Scientist: The target is an N-acetyltransferase domain-containing protein from Microbacteriaceae.

Target sequence: MLSAAGDLPSGTSDWYRSAKPPHLDLVAWNDGAIEGVVTGTFGFDYRDNPSFDSLELPTGPHAFLTRIYVTPTARRRGVGLDLLEAFADEALARRCAYVAGVVDQSSRHEEREKFFTNTGFVISDDHMIGARATEIIERITQLRR

Starting minibinder: DDDDREIIILNPGDEKLMEEIVKSLQKKYGGKLEELVEKAKGRLDDDDFYDEDDEFSELLIVLSLFGFFFFFILKN

Computed backbone of the complex, before any changes:
């Protein structure tokens, strides 16, 4: 299995692109280290997805926030806010005025929910989330003062 | 402090950025890097990236983003 590492160079980039859905990864880089990542997609319209009925989504296209993660040593230093703001900026650049997502109910779900409500998201009973990209940016600006 | 943080759009074909990441990790961990990457590989599908060991947190992000491509660059 691991011997295949030498067999990957010509196909690795192609595998990576073919194995992942079309999405964008933004990384937080500081002094030679990765502190966190945000991942998502753009251009879909989730109004036809019953999971989002309780959020009353506006007309698409929408951004979808797939993942946001900050390393333990970088937490509570604004990395999550920087990543989310950059994602919202990118959503606006791609004509996605609304950001949808889902909150993982695993460990630390209460911290994640507080993070999202503080940054302008509504959270449904089904743990779907949604916010206008401009609201996200405005709330982050207010949190930084 | 946090004044030097950059938010970078990750391009999987950006060899210069990948080279910088590998160089930084090689400087940080030296000859142990390959061993640590192998240990981190076993955690790649874990839903919880929380690890108080800073070595695995950074490596897990790199592996999740680049997959097997990172192993090839690491060996060279």

All structures and binding effects here are computed predictions, not measurements.

The first design puts phenylalanine in place of binder Leu10, a loop residue against target Asp25 and Val27, and tryptophan in place of loop Phe49, which grazes target Arg67 and Tyr69. Is binding preserved?

Colleague: Preserved and improved, by prediction, so this becomes the parent sequence. The pose shifts. Phe10 keeps the backbone hydrogen bond to target Asp25 and reaches Tyr16, while Trp49 rests against target Tyr69. Aromatic pairing may help at either site.

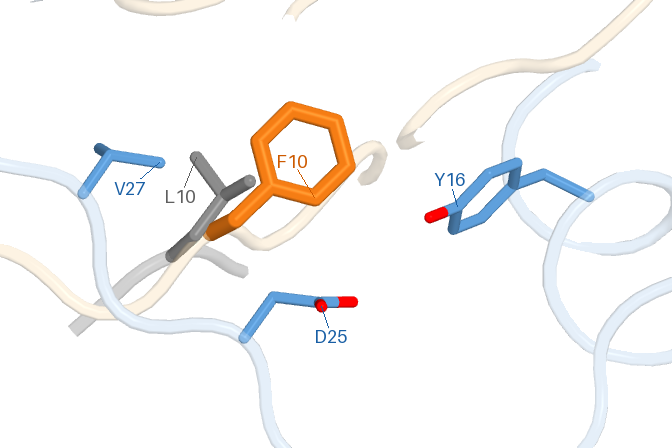
Phenylalanine replacing Leu10 near target Tyr16, Asp25 and Val27, with the old side chain gray, the new orange and target residues blue. Here and below, any dashes link polar atoms that lie close in one sampled model; only those that persist from model to model count as bonds in the text.

Scientist: In the binder's first helix, what is expected from leucine in place of Met18, proline in place of Glu20 and tyrosine in place of Ser24? Met18 has no steady contact, Glu20 touches target Trp29, and Ser24 hydrogen-bonds to target Gly32's backbone.

Colleague: Probably diminished binding, with no reliable pose. Proline may disrupt the helix, though the changes cannot be separated.

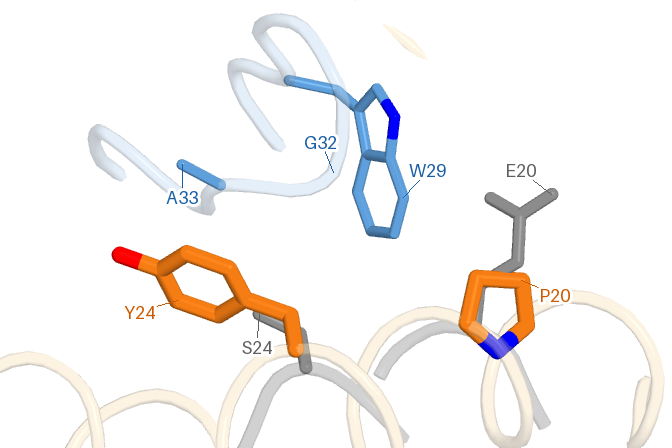
Tyrosine replacing Ser24 and proline replacing Glu20, near target Trp29, Gly32 and Ala33.

Scientist: Binder Glu6, in the strand, pairs backbones with target Trp29. Does lysine in its place weaken or strengthen the grip?

Colleague: Neither, the predicted grip is essentially unchanged, and the parent stays. The backbone bond survives, which probably explains why reversing the charge matters little.

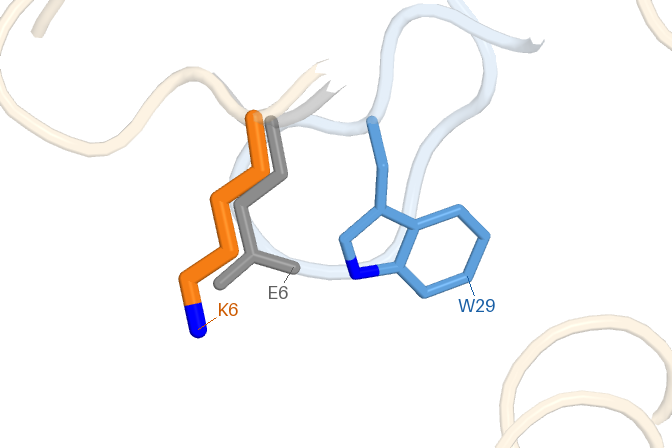
Lysine replacing Glu6 beside target Trp29.

Scientist: Val62, in the binder's third helix, just brushes target Ile34. Is isoleucine in its place an improvement?

Colleague: No, it's predicted to be on par, so valine stays. Ile62 meets target Ile34 more fully, apparently to little benefit.

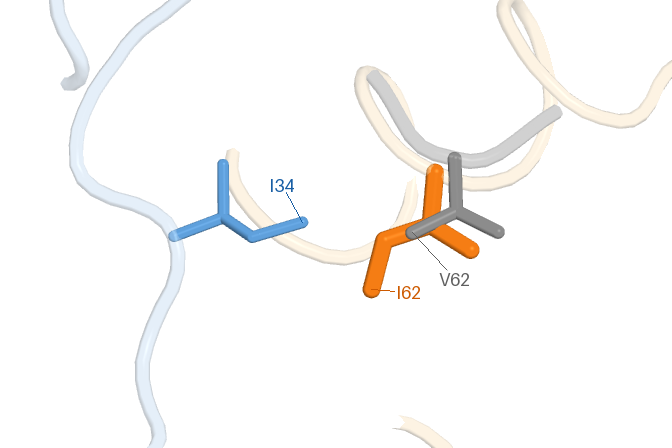
Isoleucine replacing Val62 beside target Ile34.

Scientist: Assess whether phenylalanine in place of binder Leu17, in the first helix against target Trp29, damages binding.

Colleague: It doesn't; predicted binding improves, and we carry it forward. Phe17 still meets target Trp29, and an aromatic ring plausibly fits that broad indole better, even though binder Ile8 and Ile21 lose some packing.

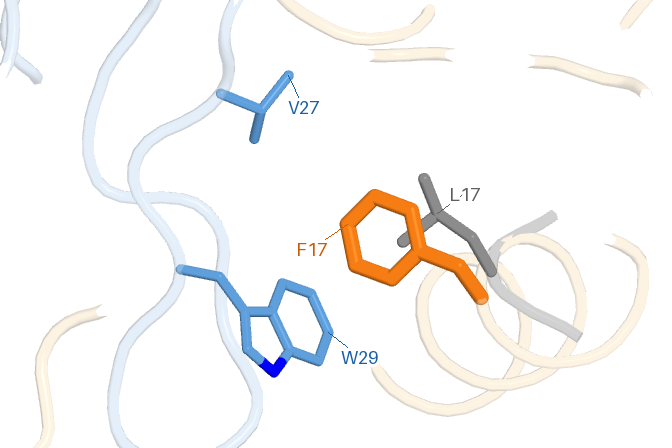
Phenylalanine replacing Leu17 near target Val27 and Trp29.

Scientist: Is binding preserved with glutamate in place of binder Asp2, a loop residue skimming target Asn30 and Arg77?

Colleague: Yes, essentially preserved in the prediction, and the parent stands. Glu2 finds no steady partner, suggesting this position is peripheral.

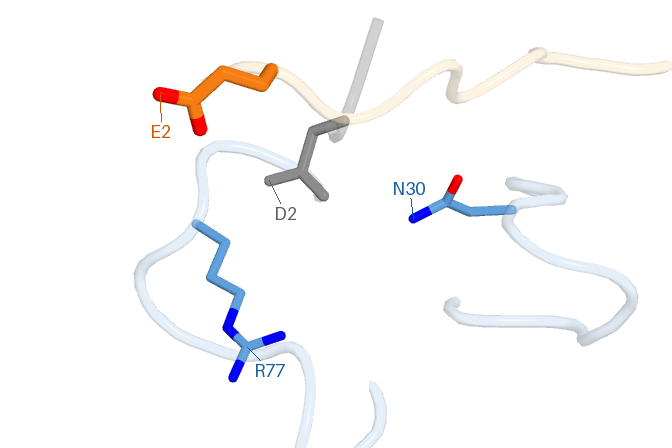
Glutamate replacing Asp2 near target Asn30 and Arg77.

Scientist: What is expected from glycine in place of binder Asp47, which has no lasting contact, and phenylalanine in place of Trp49, now against target Arg67 and Tyr69?

Colleague: Probably diminished binding. Phe49 retains only target Tyr69, and binder Tyr50 and Asp51 lose hydrogen bonds to target Asp104 and Ser106. The smaller ring or a floppier loop could be responsible.

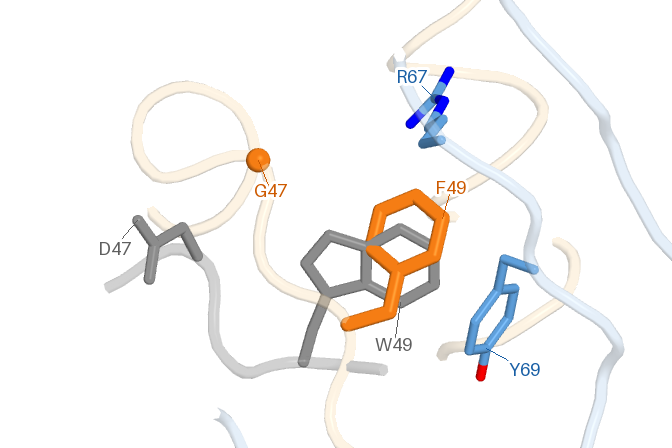
Phenylalanine replacing Trp49 and glycine replacing Asp47, near target Arg67 and Tyr69.

Scientist: Next come methionine in place of binder Phe17, alanine in place of Glu58 and methionine in place of Phe66. Phe17 touches target Trp29. In the third helix, Glu58 contacts target Ala33 and Ile34, bonding to the latter's backbone, and Phe66 grazes target Trp15. Weaker or stronger?

Colleague: Much weaker, by prediction, with no dependable pose. Losing the helpful ring at 17 may contribute, but so may the other changes.

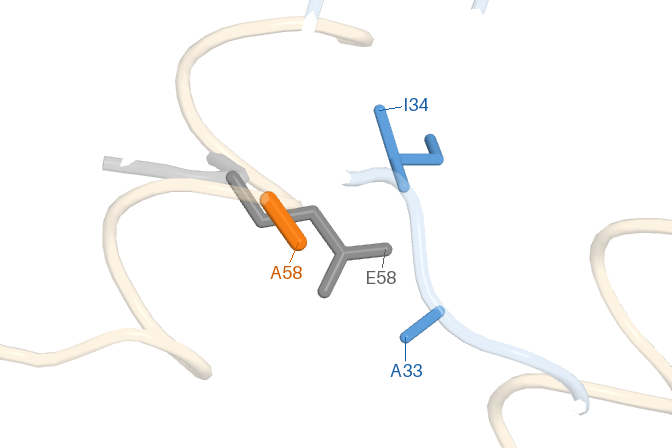
Alanine replacing Glu58 near target Ala33 and Ile34.

Scientist: Consider methionine in place of binder Ile21, aspartate in place of Glu58 and aspartate in place of Phe68. The first two touch target Ile34; Phe68, in the fourth helix, has no steady contact. Is that an improvement?

Colleague: Yes, a predicted improvement, and the new parent sequence. Met21 spans target Trp29 and Ile34, Asp58 stays against Ile34 without the hydrogen bond, and Asp68 grazes target Trp15. Binder Phe17 also reaches target Val27. Fuller coverage of this hydrophobic patch may explain the gain.

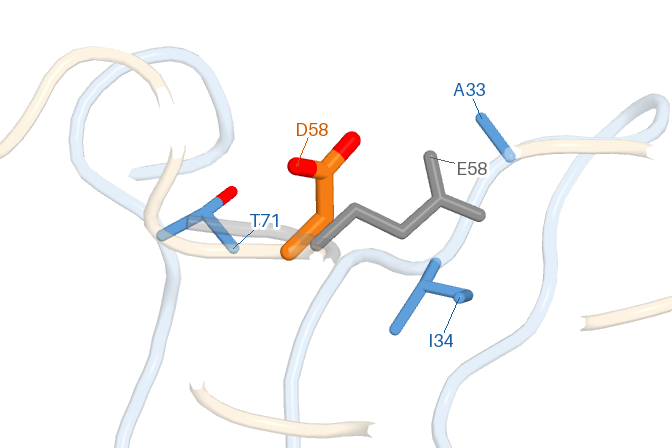
Aspartate replacing Glu58 near target Ala33, Ile34 and Thr71.

Scientist: Assess whether leucine in place of binder Asp58, valine in place of Leu65 and arginine in place of Leu74 damage binding. Asp58 touches target Ile34. Leu65, in the third helix, meets target Asp25 and bonds through its backbone to target Lys20. Leu74, in the fourth, touches target Leu2.

Colleague: They do; predicted binding suffers badly, and no credible pose emerges. Valine suits helices poorly and arginine puts charge at a hydrophobic contact, but the cause is unresolved.

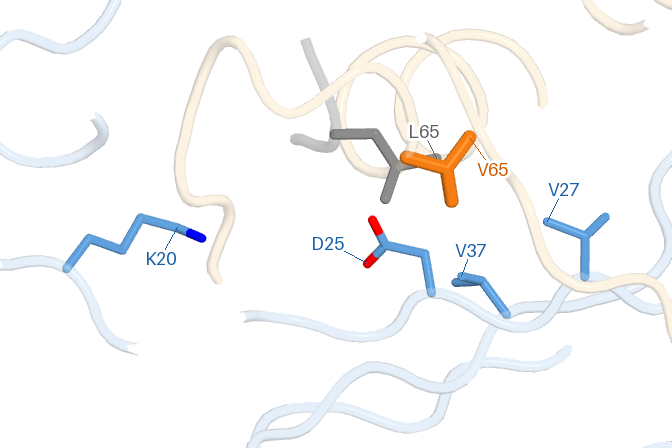
Valine replacing Leu65 near target Lys20, Asp25, Val27 and Val37.

Scientist: Is binding preserved with valine in place of binder Ile8, aspartate in place of Glu19 and asparagine in place of Ser64? Strand residue Ile8 pairs with target Val27 and touches Trp29. In the helices, Glu19 meets target Ala5 and Gly6, and Ser64 hydrogen-bonds to target Lys20 and Arg67.

Colleague: No, it's predicted to be reduced. Val8 keeps the backbone pairing but loses target Trp29, Asp19 loses its contacts, and Asn64 only brushes its former partners. These losses may add up.

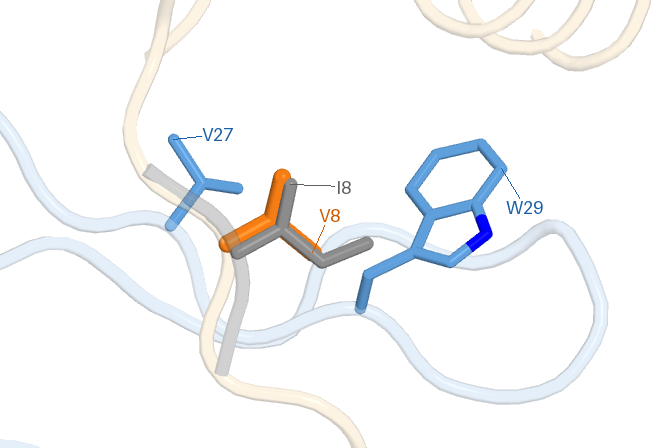
Valine replacing Ile8 near target Val27 and Trp29.

Scientist: Binder Arg5, just before the strand, forms salt bridges with target Glu35 and Asp82. What is expected from lysine in its place, with phenylalanine in place of Leu65, against target Asp25, and methionine in place of Leu74, against target Leu2?

Colleague: Probably greatly diminished binding, with no trustworthy pose. Lysine keeps the charge but may bridge two acids less well than arginine's forked tip. The leucine changes could also be responsible.

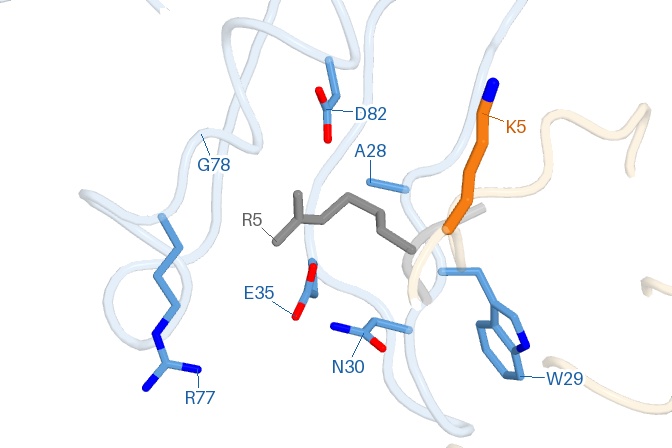
Lysine replacing Arg5, overlaid on the parent's pose, near target Glu35, Arg77 and Asp82.

Scientist: Does the grip weaken or strengthen with glutamine in place of that Arg5, isoleucine in place of that Leu74, and threonine in place of binder Gln26, which bonds from the first helix to target Leu2's backbone?

Colleague: It weakens sharply in the prediction, and the pose is again uncertain. Glutamine cannot form salt bridges. Still, every design changing Arg5 also changes Leu74, so either could matter.

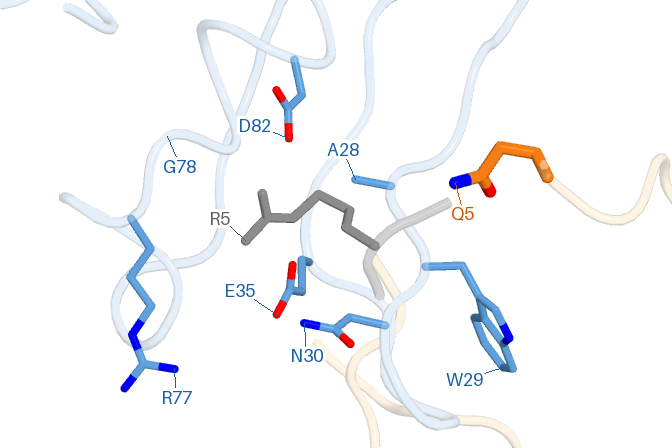
Glutamine replacing Arg5, overlaid on the parent's pose, near target Glu35, Arg77 and Asp82.

Scientist: Take leucine in place of binder Glu6, leucine in place of Ser24 and valine in place of Asp53. Glu6 and Ser24 bond to the backbones of target Trp29 and Gly32, respectively; loop residue Asp53 touches target Pro72 and salt-bridges Arg75. An improvement?

Colleague: No, a large predicted step backward. Both leucines touch target Trp29 and the strand pairing holds, but the Gly32 bond and Arg75 bridge disappear. Added hydrophobic contact apparently cannot replace them.

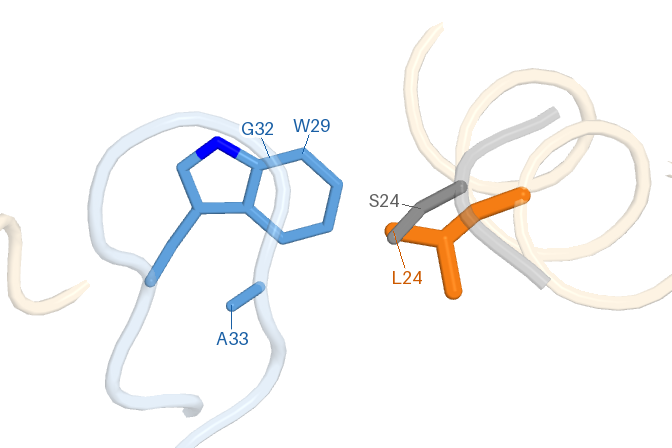
Leucine replacing Ser24 near target Trp29, Gly32 and Ala33.

Scientist: Assess whether isoleucine in place of binder Pro12, lysine in place of Glu19 and threonine in place of Asp51 damage binding. Loop residue Pro12 touches target Thr12, Ser13 and Tyr16, and Glu19 meets target Ala5 and Gly6. Loop residue Asp51 bonds to target Ser106 and Arg108, salt-bridges Arg112 and sits near Asp104.

Colleague: They don't; predicted binding improves, giving a new parent sequence. Ile12 and Lys19 have no steady contacts. Thr51 rests against target Asp104 and bonds through its backbone to Ser106, while binder Leu25 gains target Ile34. Relieving repulsion from Asp104 may help, though that change isn't isolated.

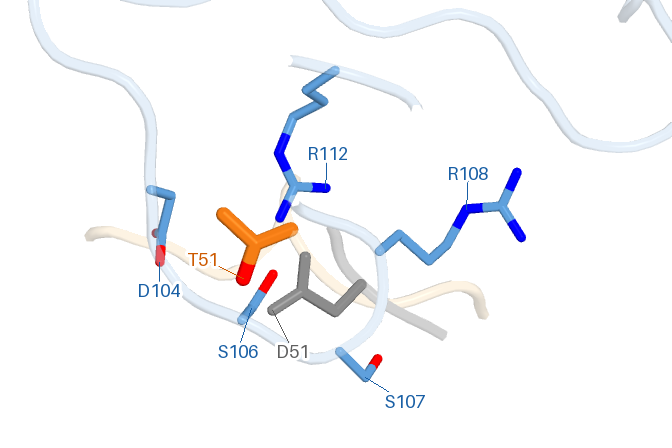
Threonine replacing Asp51 near target Asp104, Ser106, Arg108 and Arg112.

Scientist: Is binding preserved with glutamate back in place of binder Asp58, against target Ile34?

Colleague: No, it's predicted to fall steeply. Glu58 regains the hydrogen bond to target Ile34's backbone, but binder Phe17, Ser24 and Leu25 lose contacts with target Val27, Trp29 and Ile34, respectively. The longer side chain may push the first helix out of position.

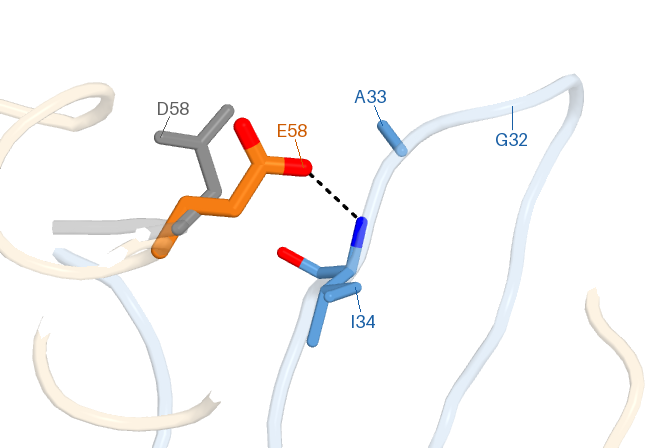
Glutamate replacing Asp58, with the parent overlaid on the new pose, near target Gly32, Ala33 and Ile34.

Scientist: What is expected from serine in place of Asp45, which sits in the binder's second helix without steady target contact?

Colleague: Probably unchanged binding, so aspartate stays. Serine makes no lasting contact either.

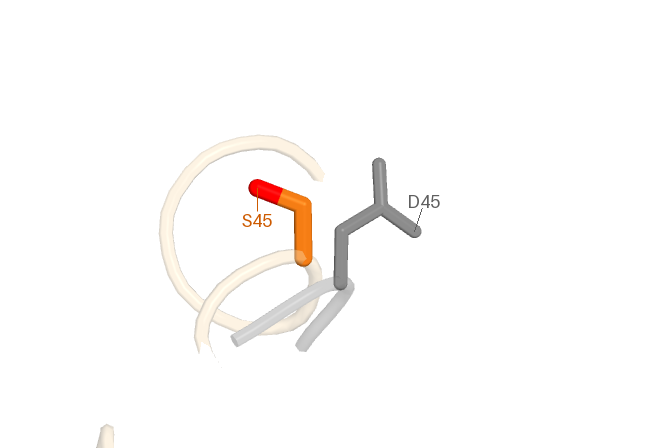
Serine replacing Asp45, with no target residue close enough to show.

Scientist: Which design is best overall?

Colleague: The parent sequence carrying Phe10, Ile12, Phe17, Lys19, Met21, Trp49, Thr51, Asp58 and Asp68. It is predicted to bind far better than the start, with a confidently modelled interface.

Final sequence: DDDDREIIIFNIGDEKFMKEMVKSLQKKYGGKLEELVEKAKGRLDDDDWYTEDDEFSDLLIVLSLFGDFFFFILKN

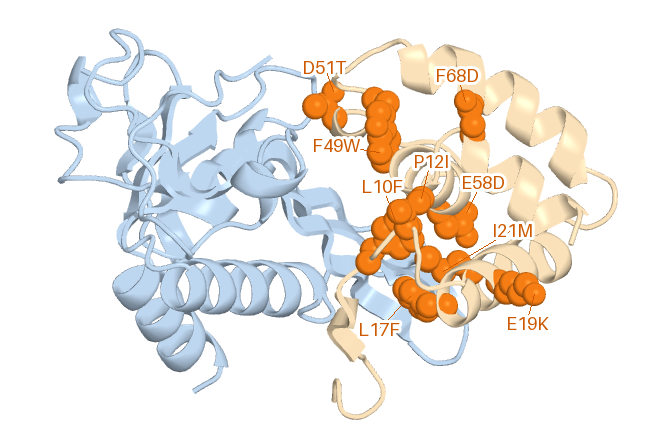
The final complex, with the target pale blue, the binder pale orange and changed side chains as orange spheres.

Scientist: What does this target want from a binder?

Colleague: The predictions favor a strand whose residues 6, 8 and 10 pair backbones with target Trp29, Val27 and Asp25, with hydrophobic Ile7 and Ile9 against target Leu26 and its neighbors. Binder Arg5 supplies positive charge for target Glu35 and Asp82.

Target Val27, Trp29 and Ile34 favor hydrophobic cover from an aromatic at binder 17, plus Met21, Leu25 and Ile61. Small polar side chains seem to suit binder 24 and 64. In the binder's loop, the predictions lean toward neutral threonine at 51 beside target Asp104, and an acid at 53 for target Arg75 and Arg108.

Binder positions 2, 6, 45 and 62 tolerate the single changes tried. The clearest thing to avoid is lengthening Asp58 to glutamate. Combined changes also argue, less directly, against proline in the first helix, replacing polar anchors with hydrophobic residues, and disturbing binder Arg5, Leu65 or Leu74.